The target is thioredoxin from Desulfurobacteriaceae.

Target sequence: MEVKLILFSSKECSRCLALKSKLKELALEFGALFEEVDIDENRELAAERMVFSAPVVVLEVDGRESARWAGIFPLFPIESLLRRISS

Starting binder sequence: QEEEEEDFIEEIAEDLLSNYSPKEVIEIMIPMMDELIEKLKERGDTDDADKLEIAKDELKKLLNKDELNESTVSQLLRSFLIFALRIARSQ

Backbone model:
């Protein structure tokens, strides 16, 4: 079972640096992969993933999207889902 | 300002999700996306319009699924509303 957190970010996203740091820590804690995608440098991929603006976090399990969070959101639901998946 | 945007968007998203099913929310989003695509074309932002067309086609695929995750649709709606508001304000 492969679990991946993907952060869709942009240079204009003031929260993205802190969010990236926290998501890397969560990924490490639960043995998940972490990937960051700059939506300005990857416009077609962002469109194909229906990512309109940053930030967006996507949680994938075996390459299929399980959940996503956009805009302003707490990290606890992300941690909670990762914990349930890994248990 | 950013906080006011997020509050406004959250209010709209909650209203739609409390009154409509996930499929109905997607069906509401599509004509909003079409309107925004036309606006982008009018101002010469054809690359942005083309990318939004791609996103719209992917969103339409969700209508063909037997089950839709309400949380995923909620987050798609919020992300789209944030984008749409910023395009409206950039004029």
């Amino acid at each position: 079972m492969e679990v991946k957190l993907i952060l869709f970010s942009s240079k204009e996203c003031s929260r993205c640096l802190a969010l990236k740091s926290k998501l890397k820590e969560l990924a490490l804690e639960f043995g998940a992969l972490f990937e960051e995608v700059d939506i300005d440098e990857n416009r077609e991929l962002a469109a194909e993933r229906m990512v309109f603006s940053a930030p967006v976090v996507v949680l994938e399990v075996d390459g299929r999207e399980s959940a996503r969070w956009a805009g302003i959101f707490p990290l606890f639901p992300i941690e909670s889902l990762l914990r349930r998946i890994s248990s | 300002q950013e906080e006011e945007e997020e509050d406004f968007i959250e209010e709209i998203a909650e209203d739609l999700l409390s009154n409509y099913s996930p499929k109905e929310v997607i069906e509401i989003m599509i004509p909003m996306m079409d309107e925004l695509i036309e606006k982008l074309k009018e101002r010469g932002d054809t690359d942005d319009a083309d990318k939004l067309e791609i996103a719209k086609d992917e969103l339409k695929k969700l209508l063909n699924k037997d089950e839709l995750n309400e949380s995923t649709v909620s987050q798609l709606l919020r992300s789209f509303l944030i984008f749409a508001l910023r395009i409206a304000r950039s004029q």

All structures and binding effects described here are computed predictions, and none has been measured.

Trial 1 makes the replacement E58R in the binder's third helix, which is expected to reduce affinity. Both side chains lie against target E48 and M50, so the contacts do not explain the loss, even though a positive charge might seem a natural partner for E48. The starting design remains the reference.

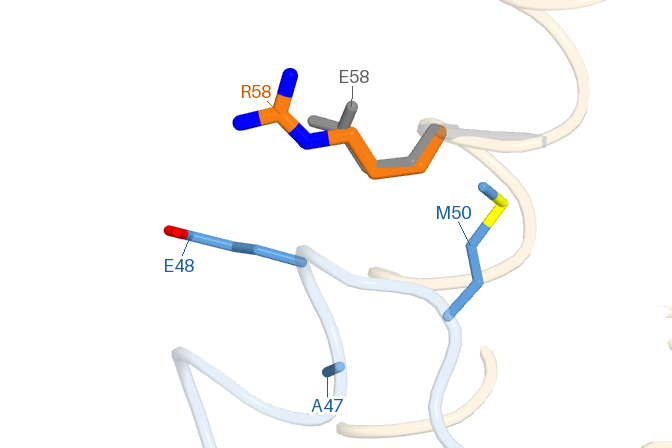
Close-up of E58R with target A47, E48 and M50, showing the old side chain in gray, the new one in orange and target residues in blue. Each close-up shows one of several predicted models, with close polar atoms joined by dashes; some don't hold up in repeat predictions, and the text doesn't count them.

Trial 2 tries E58Y, and the calculation strongly disfavors it. The tyrosine keeps target E48 but loses M50, and the binder shifts. Binder A55 now reaches M50 and S79 hydrogen-bonds to target R68, but binder D48 and K51 lose target R43, and E6 leaves target I72. The ring may be too bulky for the original arrangement. E58 stays.

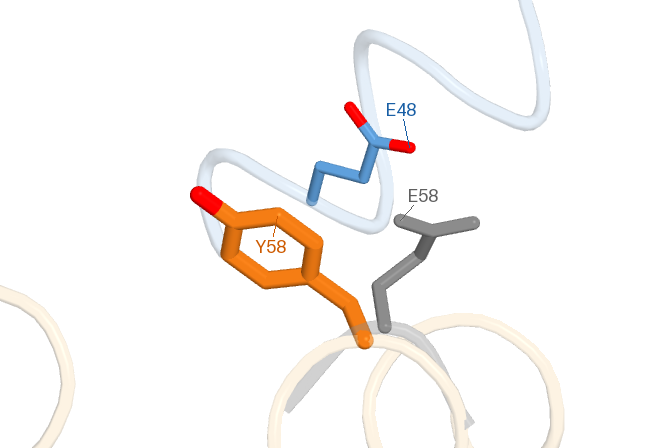
E58Y beside target E48, with the old binder laid onto the new pose.

Trial 3 combines M33Y in the second helix with S79F in the fourth, and is expected to give a much weaker binder. In the reference, M33 rests against target F52, while S79 only grazes F52, S53, V56 and A70. The variant has no reliable predicted placement. Crowding around F52 is plausible, but either ring could be responsible, and neither is kept.

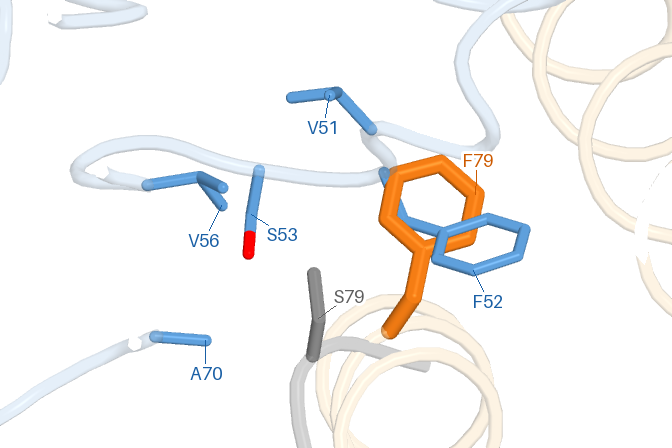
S79F near target F52, S53, V56 and A70, with the variant laid onto the earlier pose.

Trial 4 pairs E58K with L59A, and a large drop in affinity is expected. Both original residues touch target M50, and the model cannot settle on a complex without them. Shortening the leucine probably uncovers part of the methionine, though that effect cannot be separated from the charge reversal at 58. The reference stands.

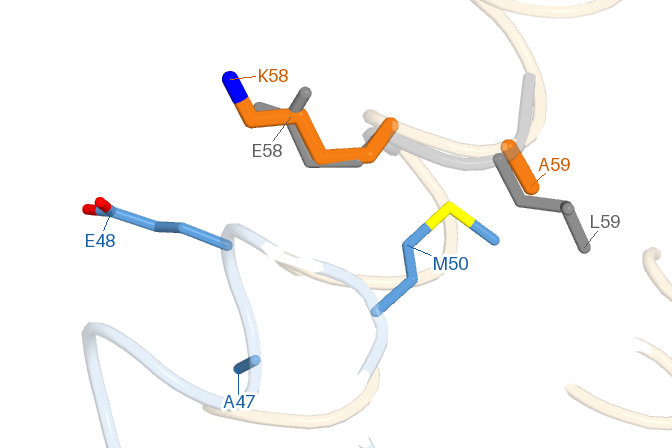
E58K and L59A with target A47, E48 and M50.

In trial 5, N69S and Q75Y together are strongly disfavored by the calculation. Binder N69, in a loop, only brushes target S66, whereas Q75 lies against target R68 and W69 and hydrogen-bonds to the backbone of A70. The variant's placement is uncertain. Tyrosine may be too large here, but it is not tested alone. Both replacements are dropped.

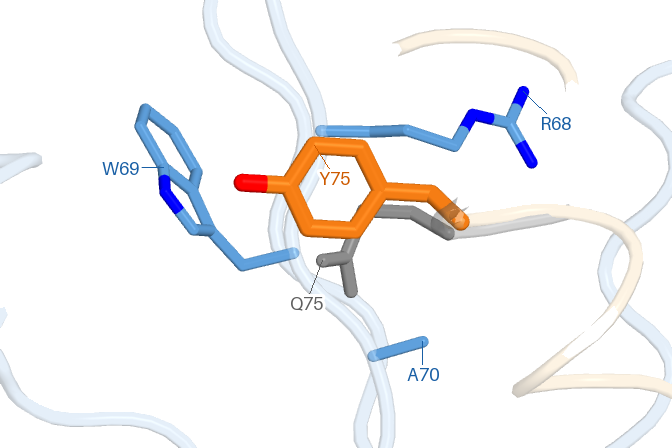
Q75Y with target R68, W69 and A70.

Trial 6 introduces S79W and F83L, a pair expected to reduce affinity sharply. No dependable complex emerges. Tryptophan adds bulk where serine already approaches the target, while leucine removes an aromatic partner of target F52. Either could account for the result, and the reference is unchanged.

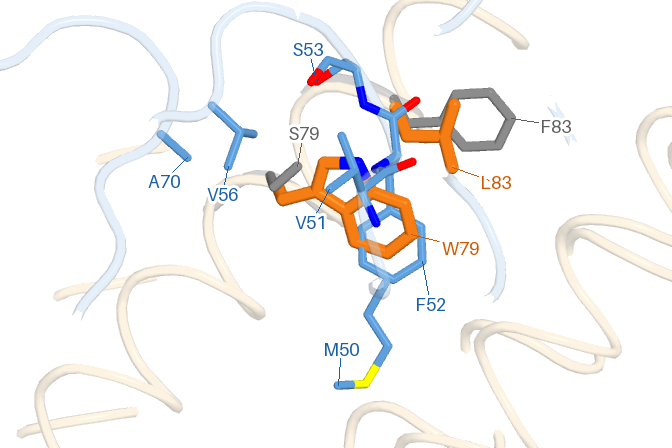
S79W and F83L near target F52, S53, V56 and A70, with the variant laid onto the earlier pose.

With L76Y, trial 7 is expected to yield a weaker binder. The leucine touches both target M50 and R68, but tyrosine keeps only M50, and the binder moves. New contacts form, including a hydrogen bond from S79 to target R68, while binder M33 loses target F52, E6 loses target I72, and D48 loses its salt bridge to R43. The site seems to suit a more compact side chain, and tyrosine is set aside.

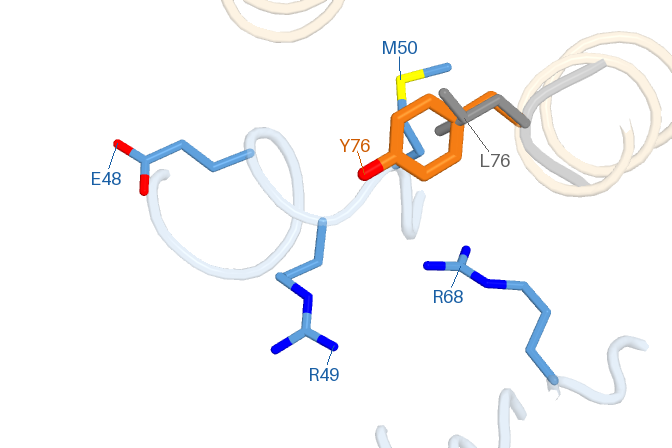
L76Y near target M50 and R68, with the old binder laid onto the new pose.

Trial 8 makes T72I and L76I in the fourth helix, which together are expected to enhance affinity. Binder T72 has only slight contact with target E65 and R68, whereas isoleucine sits against E65, A67 and R68. I76 retains the leucine's partners, M50 and R68. Binder S79 also gains hydrogen bonds to the backbone of target F52 and S53 and to the S53 side chain. Better nonpolar packing may seat the helix more snugly, although neither replacement can be credited alone. This variant becomes the reference.

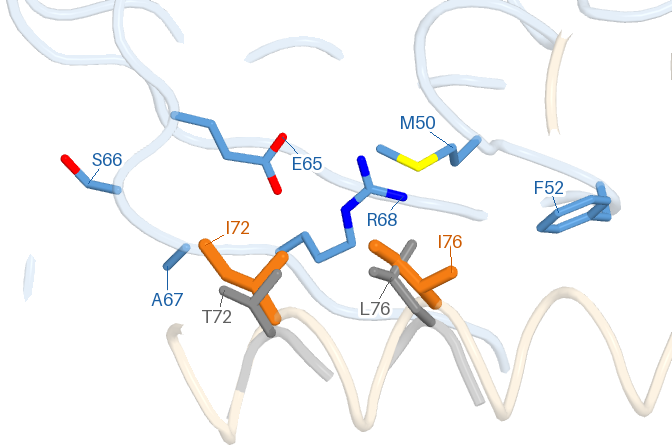
T72I and L76I with target M50, E65, A67 and R68.

Trial 9 tests I54V with L59F, and the result is expected to be a much weaker binder. Valine still meets target A47 and E48, and phenylalanine still meets M50, but binder L62 loses its contact with M50. The ring may displace that neighbor, or the shorter valine may pack less well. Neither is carried forward.

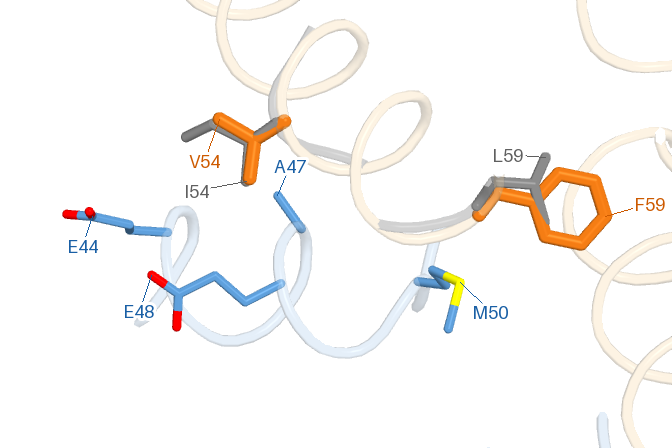
I54V and L59F with target E44, A47, E48 and M50.

The calculation strongly disfavors F80E, the replacement in trial 10. Binder F80 lies against target F52, and with glutamate there the binder cannot be placed with confidence. An aromatic contact is exchanged for a charge that is probably costly to bury beside a nonpolar ring. F80 is retained.

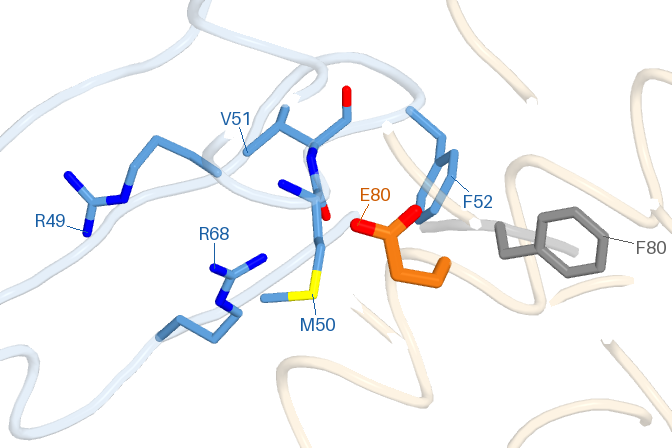
F80E near target M50, V51, F52 and R68, with the variant laid onto the earlier pose.

Trial 11 makes Q75A, which is expected to enhance affinity greatly. Alanine gives up the hydrogen bond to the target A70 backbone but still touches R68 and W69. Elsewhere, binder S79 now nestles against target F52, E2 hydrogen-bonds to the S14 backbone, and E6 forms a salt bridge with R15, while binder I72 loses target R68. A small side chain probably lets the helix settle better, which also fits the result for the pair containing Q75Y. This design is the new reference.

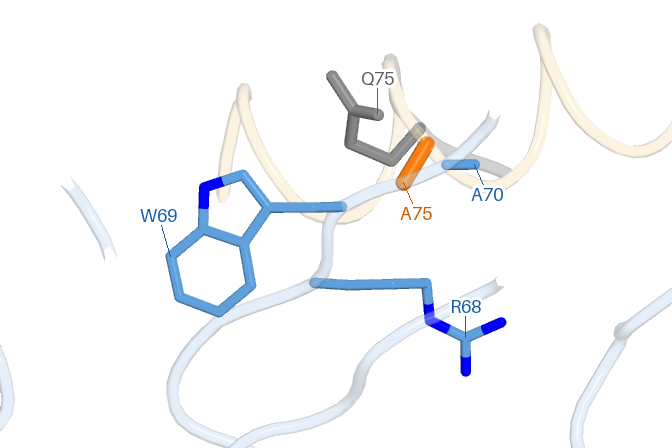
Q75A with target R68, W69 and A70.

In trial 12, K51F is expected to leave affinity about the same. The lysine lies along target R43, E44 and A47, and the ring exchanges E44 for A46 and F52. Binder D47 trades its salt bridge with R43 for a backbone hydrogen bond, and E2 loses its bonds to target S14. Gains and losses may cancel, and the reference keeps K51.

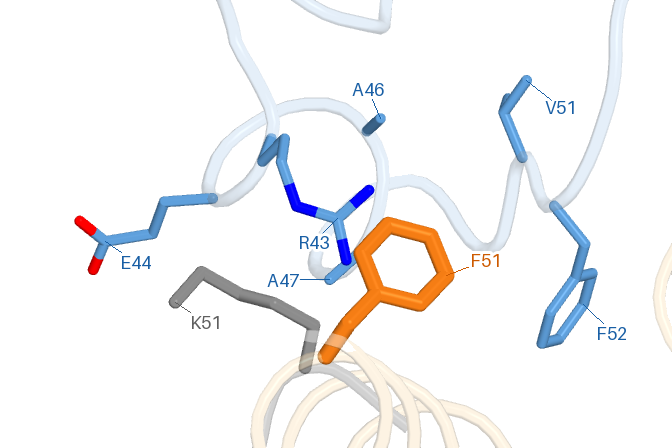
K51F with target R43, E44, A46, A47 and F52.

Trial 13 combines D47S and L63V, giving what is expected to be a weaker binder. Serine reduces the salt bridge with target R43 to a hydrogen bond. Binder K51 stops packing with R43 but remains near its like charge, and E2 loses target S14. Removing the acid may leave that repulsion less well offset. Position 63 has no lasting target contact in either form, but could matter through the binder's fold. The pair is not adopted.

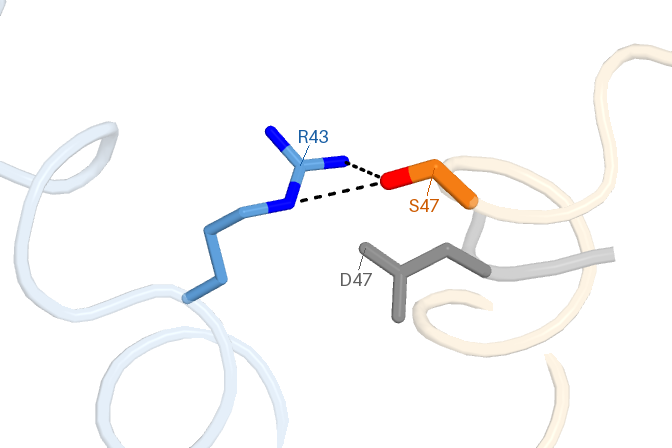
D47S beside target R43.

R86K, in trial 14, is neither favored nor disfavored by the calculation. The arginine only skims target S53, while lysine forms a salt bridge with target E12, and binder E2 loses its bonds to S14. Such polar contacts may add little because water competes for them. R86 stays.

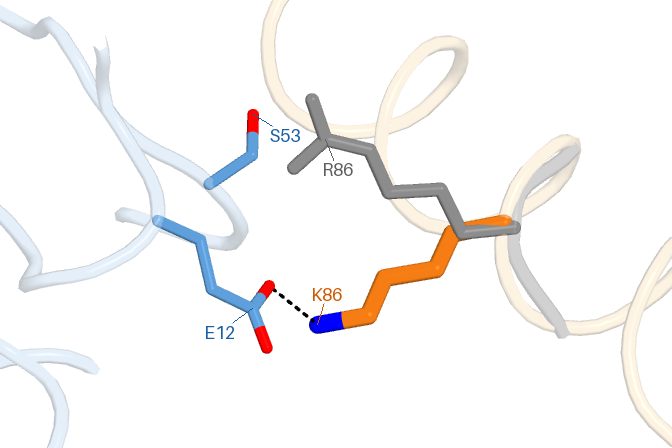
R86K with target E12 and S53.

Trial 15 reverses a charge with D57K, and essentially no change in affinity is expected. Neither side chain makes sustained contact with the target, which probably explains the indifference. The reference is kept.

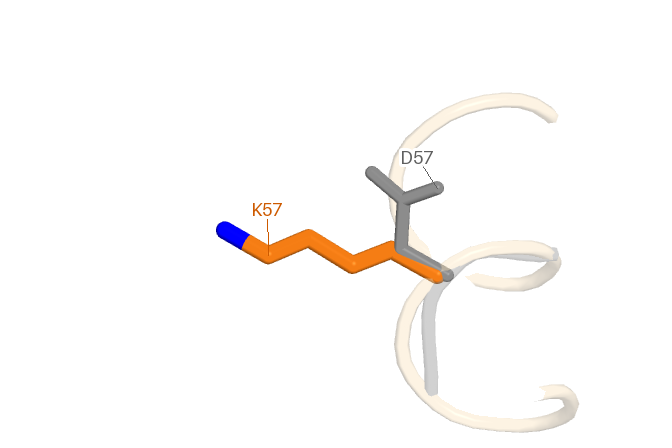
D57K, with no target residue close enough to be drawn.

Trial 16 pairs E2K with A55G and is expected to bind about as well as the reference. Lysine loses the glutamate's hydrogen bonds to target S14. Alanine fits against target A47 and F52, whereas glycine only grazes them and M50, and binder S79 loses its packing with F52. These contacts appear dispensable, unless the replacements offset each other. Neither is taken forward.

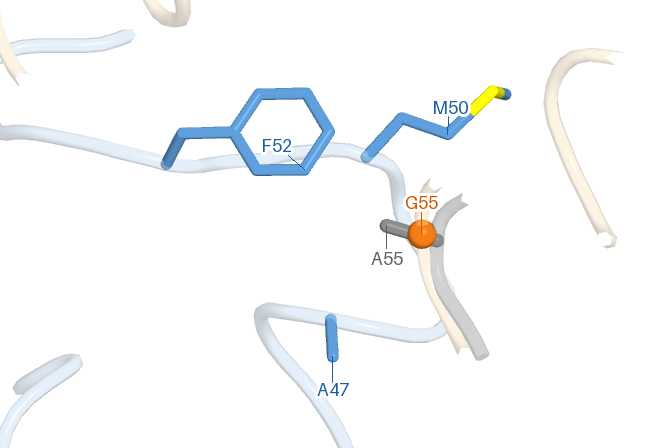
A55G with target A47, M50 and F52.

Trial 17 makes S79T, which is expected to reduce affinity substantially. Threonine still touches target F52 but loses all of the serine's hydrogen bonds to F52 and S53. Binder E2 and E6 also lose their links to target S14 and R15. The extra methyl group probably keeps the hydroxyl out of position in a tight space, consistent with the results for pairs containing S79F or S79W. Serine remains.

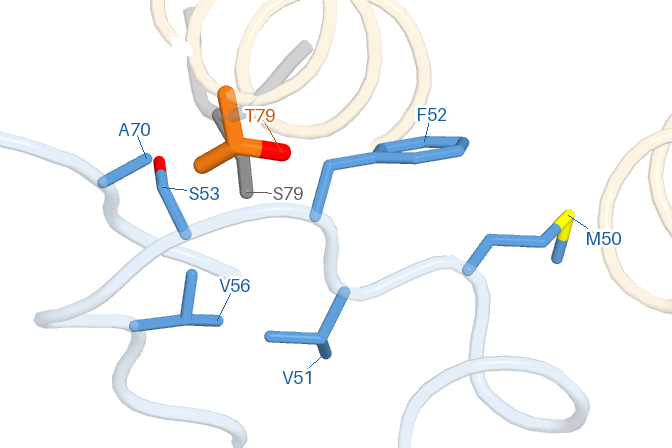
S79T with target F52, S53, V56 and A70.

In trial 18, A55F with S71D is expected to make a far weaker binder. In the reference, A55 sits against target A47 and F52, and S71 lightly touches A67 and R68. No convincing complex is found for the variant. A site that tolerates glycine may lack room for a ring, but the aspartate could also contribute. Both are discarded.

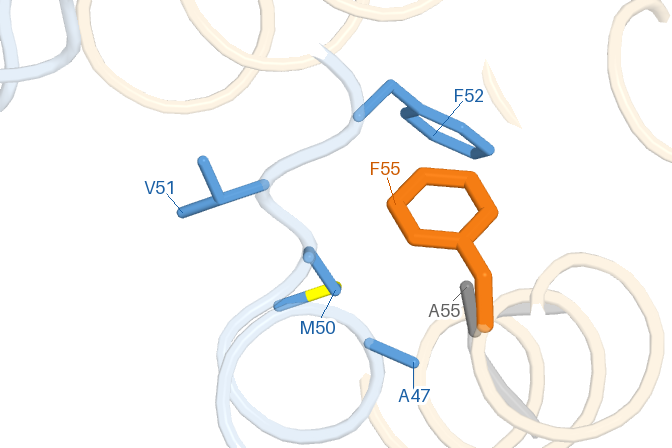
A55F with target A47, M50, V51 and F52.

Trial 19 tries I72L, and the calculation disfavors it. Binder I72 lies against target E65 and A67, while leucine contacts R68 instead, and binder E2 loses its bond to the S14 backbone. The two side chains are equal in size, so isoleucine's branching probably fits this stretch of target strand better. I72 is kept.

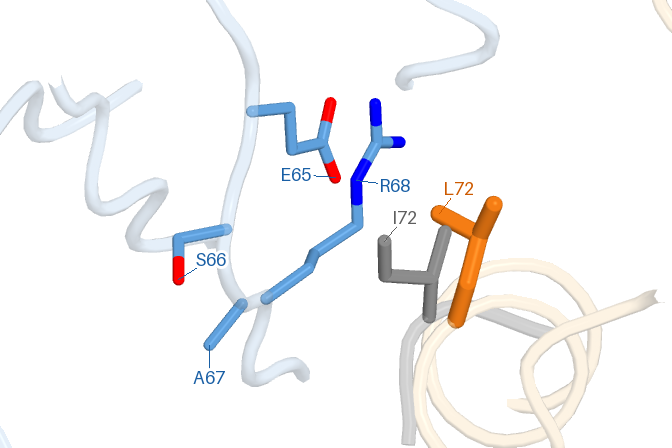
I72L with target E65, S66, A67 and R68.

The best design overall is the reference from trial 11, carrying T72I, L76I and Q75A. It is expected to be a much stronger binder than the start, and its interface is predicted with confidence.

Final binder sequence: QEEEEEDFIEEIAEDLLSNYSPKEVIEIMIPMMDELIEKLKERGDTDDADKLEIAKDELKKLLNKDELNESIVSAILRSFLIFALRIARSQ

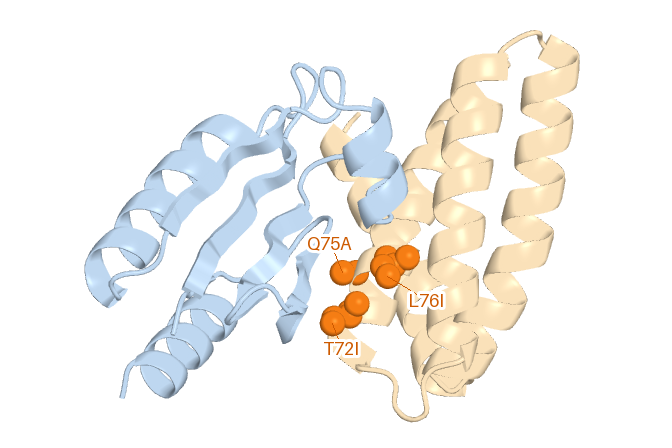
The final complex, with the target in pale blue, the binder in pale orange and side chains that differ from the start as orange spheres.

The predictions favor a binder that surrounds the target's M50 and F52 loop with well-fitted nonpolar side chains. Binder M33, L52, A55, F80 and F83 meet F52, with the direct evidence for a nonpolar residue coming from F80. Binder L59, L62 and I76 cover M50, alongside E58, which is preferred to arginine or tyrosine. Against the target strand from E65 to A70, the favored combination is isoleucine at binder 72 and 76 with a small alanine at 75. Position 79 calls for serine, small enough to hydrogen-bond to the target loop at F52 and S53.

At the edge, binder D47 and D48 offer acidic partners to target R43, and keeping D47 appears prudent. Positions 2, 51, 57 and 86 tolerate the replacements tried. The predictions argue against a charge at 80, tyrosine at 58 or 76, leucine at 72, and even slightly more bulk at 79. Aromatic replacements at 33, 55, 59 and 75 also warrant caution, although each is seen only as part of a pair.